Biochemist: The target is a DUF3788 domain-containing protein from Enterococcus raffinosus. These are the two chains.
Target sequence: MGNKWDKMNKASVPELSTITEWVNDELWNDLLAYMDTTYKARISIDYSGCGMAPGWNVKFKKAGKSLCTLYPQEGWFVALVVIGQKEKSEMEETLWTFTEYTQNLYRQTKEGMGQRWLMFEVRNAEILEDVKRGMLLRRKVS
Starting binder sequence: DQELRGFLSDLEDVIINFADDNEDKIKIIKKSGGKGELAEKLAKKLAKDLVKLIKFFLDWEFP

This is the structural model for those sequences.
Amino acid sequence: MGNKWDKMNKASVPELSTITEWVNDELWNDLLAYMDTTYKARISIDYSGCGMAPGWNVKFKKAGKSLCTLYPQEGWFVALVVIGQKEKSEMEETLWTFTEYTQNLYRQTKEGMGQRWLMFEVRNAEILEDVKRGMLLRRKVS
Amino acid sequence: DQELRGFLSDLEDVIINFADDNEDKIKIIKKSGGKGELAEKLAKKLAKDLVKLIKFFLDWEFP
């Protein structure tokens, strides 16, 4: 049983450590470390009233550009990665090298205005690797 | 108000992602100073696409 943090409590901005303890997932820790070491990403913690992804979320940016958004859950998380027009061909050419989960996610995600907003349900390390690969397609290192 | 701040942050990300995807078109418009048939056509298309993207975002936020 995780701690008793209420991610729907908009009255007080949580610390990242509180969210991390509540998620209680080594894949979350891995991704946070990856975002710091690979991108030196800036973190912001925002509340969403959206019915699709309500509650506190964690946004990562570098040089004013979005890298991903994490939606914490108890024991797991969702990672939002955008695949836009510039990287679409590369994503589709390499899609067969991604897990079956990611291939299905990509096909099922509606394209809006040249973008797919991929909501990865990060339940295992293979999916987490796909998240990292998707971000690298969207935003190259260096 | 946290809900308003979160909404504005999400909207900013939508606009940032739009600008990122259309960087080449924006450069063309900047170089021409917004003048000429190509720049005007690109600007009209960008404005139309931005309106559509904001509508998708609003539907996402308030389904």
């Amino acid at each position: 049983m995780g701690n008793k943090w209420d991610k729907m409590n908009k009255a007080s901005v949580p610390e990242l450590s509180t969210i991390t303890e509540w998620v209680n997932d080594e894949l979350w820790n891995d991704l946070l470390a990856y975002m710091d070491t690979t991108y030196k990403a800036r973190i912001s913690i925002d509340y969403s009233g959206c019915g699709m992804a309500p509650g506190w979320n964690v946004k990562f940016k570098k040089a004013g550009k979005s890298l991903c958004t994490l939606y914490p859950q108890e024991g797991w998380f969702v990672a939002l990665v955008v695949i836009g027009q510039k990287e679409k061909s590369e994503m589709e050419e390499t899609l067969w090298t991604f897990t079956e989960y990611t291939q299905n996610l990509y096909r099922q995600t509606k394209e809006g205005m040249g973008q797919r907003w991929l909501m990865f349900e990060v339940r295992n390390a293979e999916i987490l690797e796909d998240v990292k690969r998707g971000m690298l397609l969207r935003r190259k290192v260096s | 108000d946290q809900e308003l701040r979160g909404f504005l942050s999400d909207l900013e990300d939508v606009i940032i992602n739009f600008a990122d995807d259309n960087e080449d078109k924006i450069k063309i418009i900047k170089k021409s100073g917004g003048k000429g048939e190509l720049a005007e056509k690109l600007a009209k298309k960008l404005a139309k696409d931005l309106v559509k993207l904001i509508k998708f975002f609003l539907d996402w936020e308030f389904p």
Everything here about structure or binding is inferred by computation; none of it has been measured.
The first round makes Lys52Glu + Glu61Tyr, both on the binder's second helix. How does the pair do against the starting sequence?

Structural biologist: It is superior by the score, so both swaps go into the parent sequence. Binder Glu61 made only faint contact with target Ser48, Cys50 and Gly51. Tyr61 packs against Gly49 and Cys50, its side chain hydrogen-bonds to the backbone of Gly49, and its own backbone pairs with that of Gly51. Position 52 rests on target Met113 before and after. The larger, aromatic Tyr61 probably helps by filling more of the loop surface, though the two swaps were not separated.

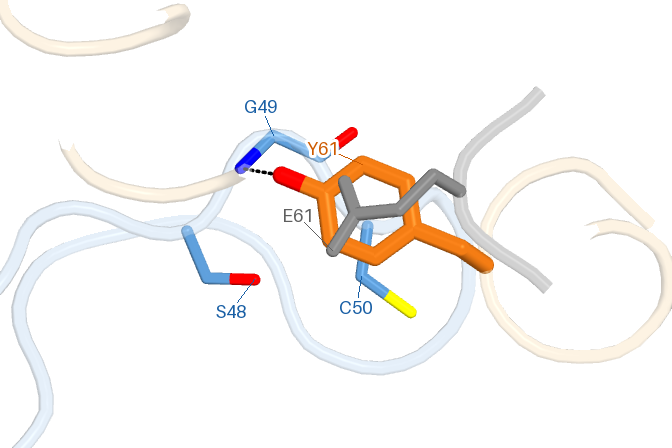
Close-up of Glu61Tyr, with the old side chain in gray, the new one in orange and target residues Ser48, Gly49 and Cys50 in blue. Here and below, any dashes link polar atoms that lie close in one sampled model; the discussion ignores those that don't recur across predictions.

Biochemist: Next come Gly6Ser + Asp10Val on the first helix, plus Glu52Lys on the second. What happens?

Structural biologist: Predicted affinity falls a long way, and the parent sequence stays as it was. In the parent, Asp10 forms a salt bridge with target Lys59, Gly6 sits lightly by Tyr47, and Glu52 packs on Met113. The variant has no reliably predicted bound arrangement, so there are no new contacts to compare. One likely contributor is Asp10Val, since valine has no charge to offer Lys59.

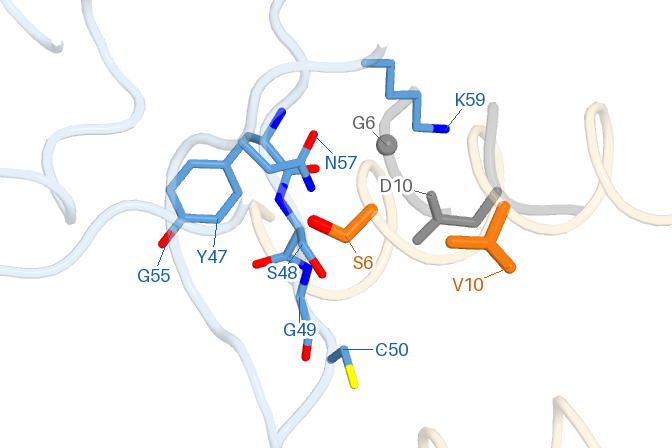
Close-up of Asp10Val and Gly6Ser, with the variant laid onto the earlier design's pose, near target residues Tyr47, Ser48, Gly49, Cys50, Gly55, Asn57 and Lys59.

Biochemist: Then Val14Tyr + Leu53Val, one on each helix. Does exchanging bulk this way work?

Structural biologist: The pair is predicted to bind worse, and neither swap is kept. Tyr14 still packs on target Trp117, as Val14 did, and Val53 still packs on Met113, as Leu53 did. The losses are next door: binder Phe56 gives up its contacts with Lys110, Glu111 and Trp117. New contacts from Asp10 to Ser48, and from Asn17 to Gln115 and Trp117, do not make up for that. The changed side-chain sizes may have disturbed the packing around Phe56.

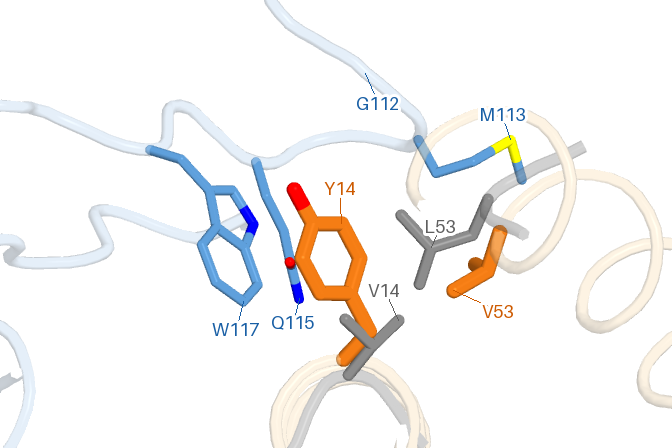
Close-up of Leu53Val and Val14Tyr with target residues Gly112, Met113, Gln115 and Trp117.

Biochemist: The following round has Ile16Phe on the first helix and Tyr61Gln on the second, so the tyrosine from the first round is replaced. What does that do?

Structural biologist: It is a predicted loss, so Tyr61 remains. Gln61 still packs on target Gly49 and Cys50 and keeps the backbone pairing with Gly51. Its side chain now hydrogen-bonds to the backbone of Cys50 rather than that of Gly49. Position 16 is only at the fringe, near Gly64, with either residue. Losing the aromatic ring at 61 is a plausible reason, but Ile16Phe could also have contributed.

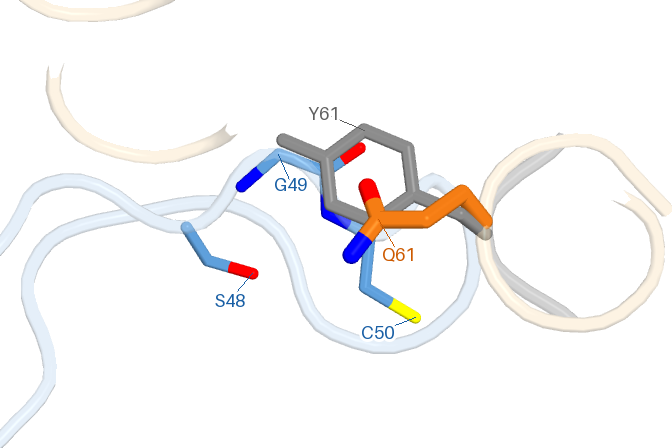
Close-up of Tyr61Gln with target residues Ser48, Gly49 and Cys50.

Biochemist: Now Gln2Ala, near the start of the first helix, with Phe57Ile on the second. Can the interface tolerate both?

Structural biologist: By the score this one is far inferior, and the parent sequence is unchanged. Gln2 packs on target Lys10, Tyr47 and Trp56, while Phe57 packs on Trp117. The variant's binding arrangement cannot be predicted with confidence, so its contacts can't say which swap matters more. Both remove something: alanine is much smaller than glutamine, and isoleucine has no aromatic ring.

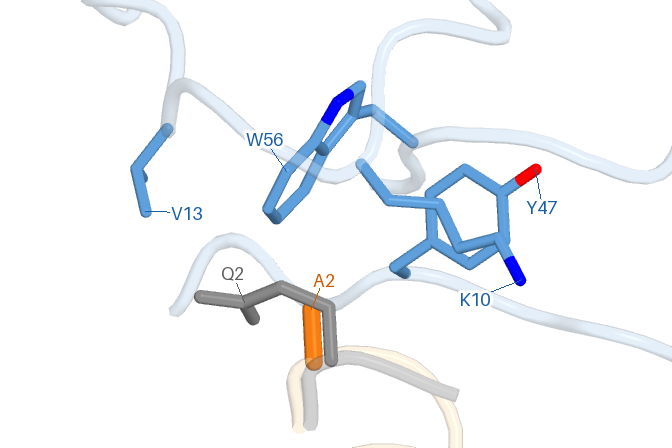
Close-up of Gln2Ala with target residues Lys10, Val13, Tyr47 and Trp56.

Biochemist: Asp21Glu + Leu53Gln is next, again with one swap on each helix. How does it compare?

Structural biologist: Binding is predicted to improve, and both swaps are carried forward. Asp21 had a salt bridge with target Arg138 and a hydrogen bond to Gln115. The longer Glu21 instead hydrogen-bonds to the backbone of Gln85, although it lies near the like-charged Glu87. Gln53 keeps the packing on Met113 and adds a hydrogen bond to Gln115. That bond is a reasonable source of the gain, because leucine's side chain cannot form one, but the round does not isolate it.

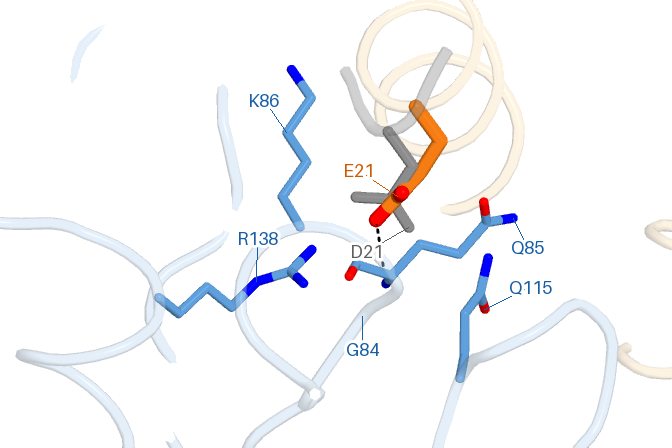
Close-up of Asp21Glu with target residues Gly84, Gln85, Lys86, Gln115 and Arg138.

Biochemist: What about Glu40Ser on the second helix with Pro63Gln at the very end of the chain?

Structural biologist: The score is essentially level, so the parent sequence keeps Glu40 and Pro63. Position 40 has no lasting contact with the target in either version. Pro63 packs on target Gly51 and Met52, and Gln63 keeps only Met52. Elsewhere, binder Glu21 picks up a salt bridge with Arg138. The small loss and the small gain may simply offset each other.

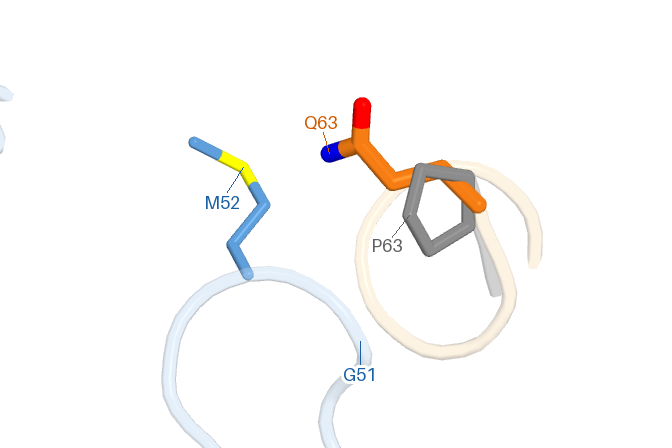
Close-up of Pro63Gln with target residues Gly51 and Met52.

Biochemist: The next round reverses a charge with Glu3Lys on the first helix and adds a hydroxyl with Phe57Tyr on the second. What is the result?

Structural biologist: Predicted affinity drops heavily, and neither swap is retained. Glu3 forms a salt bridge with target Lys10 and packs on Tyr47 and Gly49; Phe57 packs on Trp117. No dependable pose comes out for the variant. A lysine at position 3 would put positive charge where Lys10 favors negative, which probably hurts. Whether the added hydroxyl at 57 also matters can't be told from this pair.

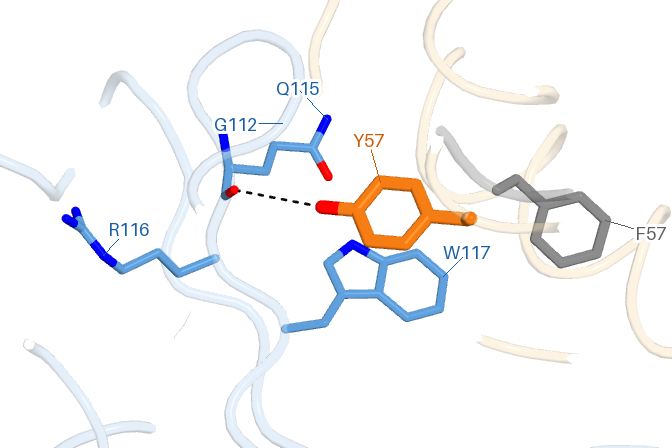
Close-up of Phe57Tyr with target residues Gly112, Gln115, Arg116 and Trp117.

Biochemist: Three swaps follow: Gln2Asn + Asp10Ala on the first helix and Trp60Tyr late in the second. Do these milder replacements hold up?

Structural biologist: Not by the score, which is inferior, so the parent sequence stands. Asn2 still packs on target Trp56 and its side chain hydrogen-bonds to the backbone of Lys10. Ala10 loses the salt bridge with Lys59. Trp60 packed on Cys50, Leu80, Trp117 and Met119, whereas Tyr60 keeps only Trp117 and gains a hydrogen bond to Tyr71. Less buried aromatic surface at 60 and a missing charge at 10 are both likely costs, and their shares are unknown.

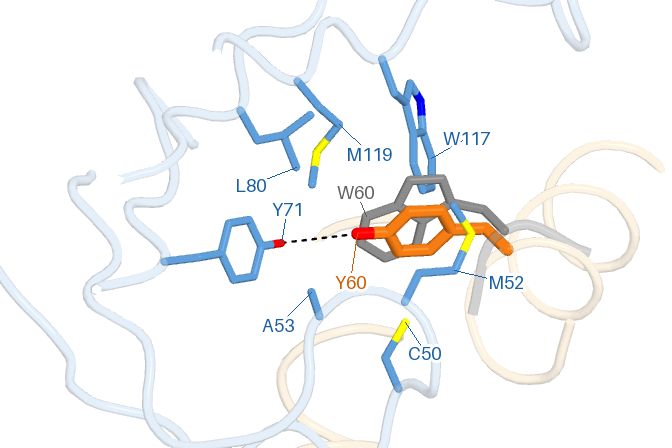
Close-up of Trp60Tyr with target residues Cys50, Met52, Ala53, Tyr71, Leu80, Trp117 and Met119.

Biochemist: Another triple: Glu3Asp + Asp13Ala on the first helix, with Phe56Leu on the second. How does it fare?

Structural biologist: It is predicted to bind worse, and all three are dropped. Asp3 keeps the salt bridge with target Lys10 but loses contact with Tyr47 and Gly49. Ala13 gives up salt bridges with Lys59 and Lys61. Leu56 packs on Gly112 and Met113 but no longer reaches Trp117. The lost negative charge at 13, facing two lysines, is a likely part of the cost.

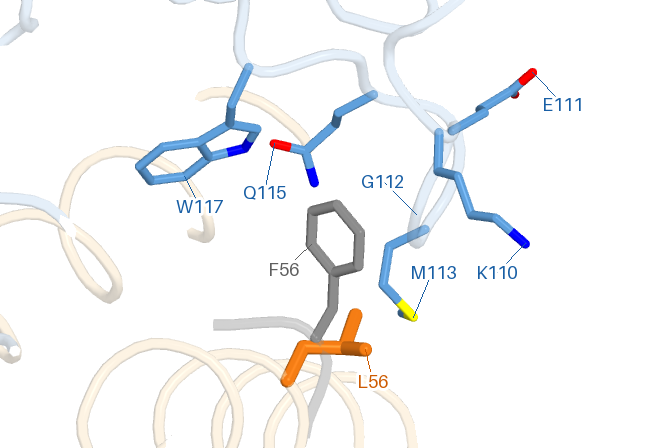
Close-up of Phe56Leu with target residues Lys110, Glu111, Gly112, Met113, Gln115 and Trp117.

Biochemist: Then Asn17His on the first helix with Phe57Thr on the second. Does the histidine find anything to hold?

Structural biologist: It does, yet the pair is far inferior by the score and the parent sequence is kept. His17 retains the hydrogen bond to target Arg138, packs on Val82 and Trp117, and makes a backbone hydrogen bond to Gln115. Thr57, however, has no steady contact, where Phe57 packed on Trp117. Asp10 also loses its salt bridge with Lys59. Thr57 is small and not aromatic, so it probably leaves Trp117 poorly covered.

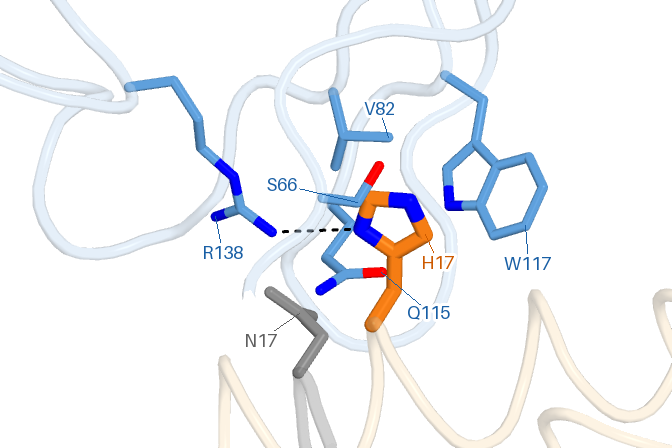
Close-up of Asn17His with target residues Ser66, Val82, Gln115, Trp117 and Arg138.

Biochemist: Asn17Glu + Glu21Ile adds a charge at one first-helix position and removes one at another. Which way does it go?

Structural biologist: Neither way: the score is practically unchanged, and the parent sequence keeps Asn17 and Glu21. Glu17 replaces a hydrogen bond to target Arg138 with salt bridges to Arg138 and Lys65, though it sits near Glu87. Ile21 packs on Gln85 but loses the hydrogen bond to that residue's backbone. A gain at 17 may be balancing a loss at 21.

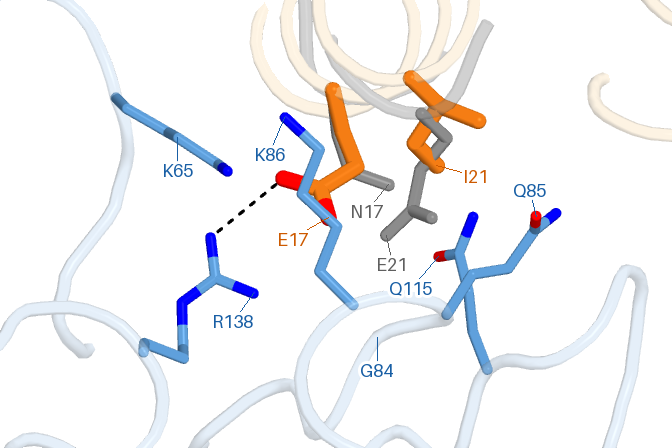
Close-up of Asn17Glu and Glu21Ile with target residues Lys65, Gly84, Gln85, Lys86, Gln115 and Arg138.

Biochemist: Position 17 comes up again in Ile15Leu + Asn17Asp + Ile28Ala, all on the first helix. What does aspartate do there?

Structural biologist: The triple brings a predicted gain, and all three swaps join the parent sequence. Asp17 forms a salt bridge with target Arg138 in place of Asn17's hydrogen bond. Positions 15 and 28 have no steady target contact before or after. Nearby, Glu12 gains a salt bridge with Lys61, Asp13 packs on Ser66, and Glu21 adds a hydrogen bond to Gln85. Negative charge opposite Arg138 is the simplest explanation, but the other two swaps could act through the binder's own fold.

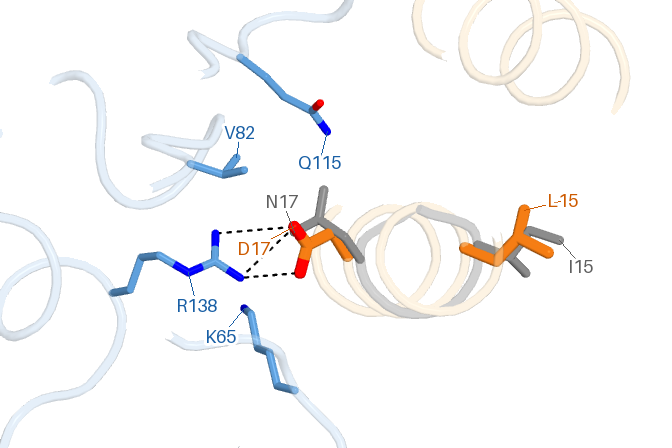
Close-up of Asn17Asp and Ile15Leu with target residues Lys65, Val82, Gln115 and Arg138.

Biochemist: Asp49Val + Glu52Trp puts two hydrophobic residues on the second helix, near Met113. Is that an improvement?

Structural biologist: No, binding is predicted to be severely impaired, and Asp49 and Glu52 stay. Both already pack on target Met113 in the parent. For the variant, no trustworthy arrangement on the target emerges, so the contacts don't explain the fall. It does suggest that a hydrophobic neighbor is not reason enough to make these two positions hydrophobic.

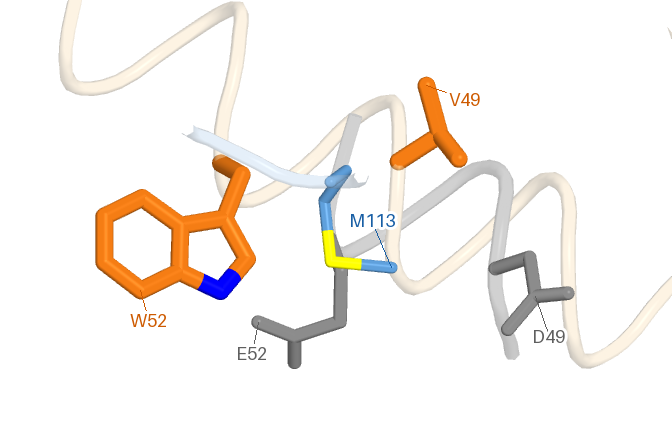
Close-up of Glu52Trp and Asp49Val with target residue Met113.

Biochemist: Next, Asp13Glu + Glu21Arg on the first helix: one keeps its charge, the other reverses it. What follows?

Structural biologist: Predicted affinity falls sharply, and the parent sequence is unchanged. Glu13 keeps the salt bridge with target Lys61 and gains a hydrogen bond to Ser66, but loses the salt bridge with Lys59. Arg21 gives up the hydrogen bonds to Gln85 and Gln115 and is left with slight contact at Met113 and Gln115. Ser9 also loses its hydrogen bonds to Lys59. Positive charge at 21 probably suits a surface containing Lys86 and Arg138 poorly.

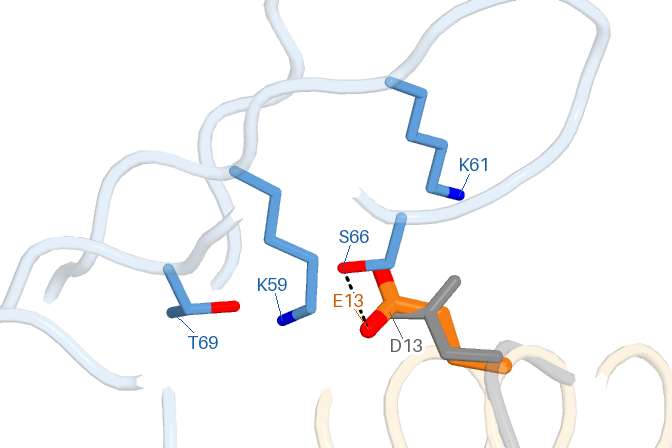
Close-up of Asp13Glu with target residues Lys59, Lys61, Ser66 and Thr69.

Biochemist: Phe7Trp + Glu21Gln, also on the first helix, removes the charge at 21 without reversing it. Is that gentler?

Structural biologist: Not by the score, which is again far inferior; Phe7 and Glu21 remain. Gln21 hydrogen-bonds to the backbones of target Gln85 and Lys86, but loses the bonds to the side chains of Gln85 and Gln115. Glu12 loses its salt bridge with Lys61 as well. Position 7 has no steady target contact in either version. These changes look too modest to explain so large a drop, and the larger Trp7 may disturb the binder itself.

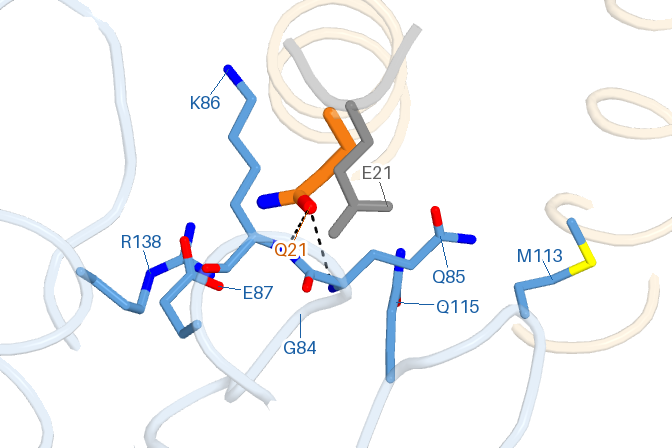
Close-up of Glu21Gln with target residues Gly84, Gln85, Lys86, Glu87, Met113, Gln115 and Arg138.

Biochemist: Now Ser9Leu + Asp17Phe + Asp20Tyr, three larger side chains along the first helix. Do they pay off?

Structural biologist: They are predicted to bind worse, so none is adopted. Leu9 packs on target Asp46 but loses Ser9's hydrogen bonds to Asp46 and Lys59. Phe17 packs on Val82, Gly84, Gln115 and Arg138 in place of the salt bridge with Arg138. Tyr20 packs on Lys65 without the former salt bridge, while its backbone hydrogen bond to Lys86 survives. The added packing apparently does not repay the lost charge and polarity.

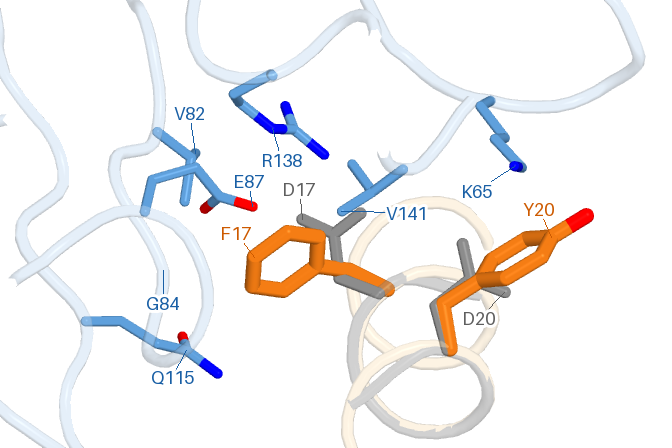
Close-up of Asp17Phe and Asp20Tyr with target residues Lys65, Val82, Gly84, Glu87, Gln115, Arg138 and Val141.

Biochemist: And Asp13Glu + Asp17Trp, which returns to two first-helix positions?

Structural biologist: This pair is much worse by the score, and the parent sequence keeps both aspartates. Glu13 holds its salt bridge with target Lys61 but loses the one with Lys59. Trp17 packs on Ser66, Leu80, Val82 and Trp117, yet gives up the salt bridge with Arg138. Glu12 also loses its salt bridge with Lys61. As with Phe17, more aromatic contact probably fails to replace the charge.

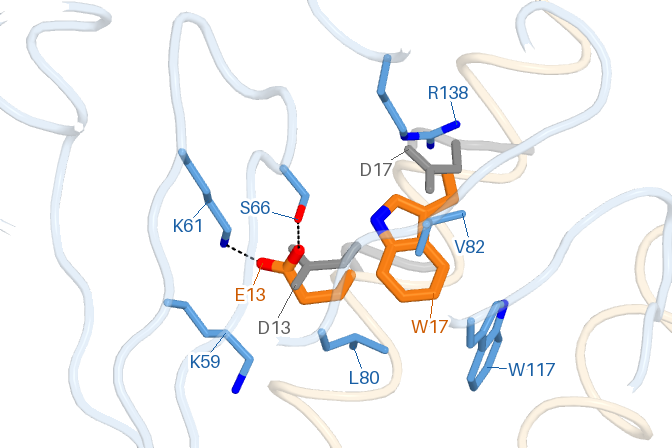
Close-up of Asp17Trp and Asp13Glu with target residues Lys59, Lys61, Ser66, Leu80, Val82, Trp117 and Arg138.

Biochemist: So which sequence ends up as the overall best?

Structural biologist: It is the parent sequence that took in Ile15Leu + Asn17Asp + Ile28Ala, on top of Lys52Glu, Glu61Tyr, Asp21Glu and Leu53Gln. It is far superior to the starting sequence by the score, and its interface is predicted with confidence.
Final binder sequence: DQELRGFLSDLEDVLIDFADENEDKIKAIKKSGGKGELAEKLAKKLAKDLVEQIKFFLDWYFP

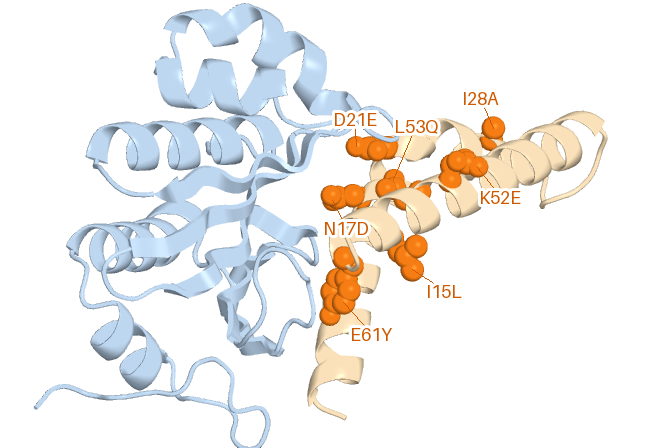
The whole final complex, with the target in pale blue, the binder in pale orange and the side chains that differ from the start as orange spheres.

Biochemist: What, then, does this target want from a binder?

Structural biologist: The predictions favor a first helix lined with negative charge. Glu3 faces target Lys10, Asp10 faces Lys59, Asp13 faces Lys59 and Lys61, Asp17 faces Arg138, and Asp20 faces Lys65. No round that removed or reversed one of these charges did better. Length may matter too: Glu3Asp and both Asp13Glu rounds scored worse, always with other swaps present. At 21, glutamate looks best, arginine and glutamine came with large losses, and isoleucine broke even beside Asn17Glu. Ser9 and Gln2 are best kept as polar contacts.

The second helix should supply aromatic surface: Phe56, Phe57 and Trp60 around Trp117, and Tyr61 against the loop at Gly49 and Cys50. Every replacement tried at these four positions, once Tyr61 was in place, came with a loss. Near Met113, the predictions favor Asp49, Glu52 and Gln53 over the more hydrophobic choices tried.

What to avoid is positive charge facing the target's lysines and arginines, and bulky hydrophobic groups in place of first-helix acids. Since every round combined swaps, these remain leads for single-swap tests, not settled rules.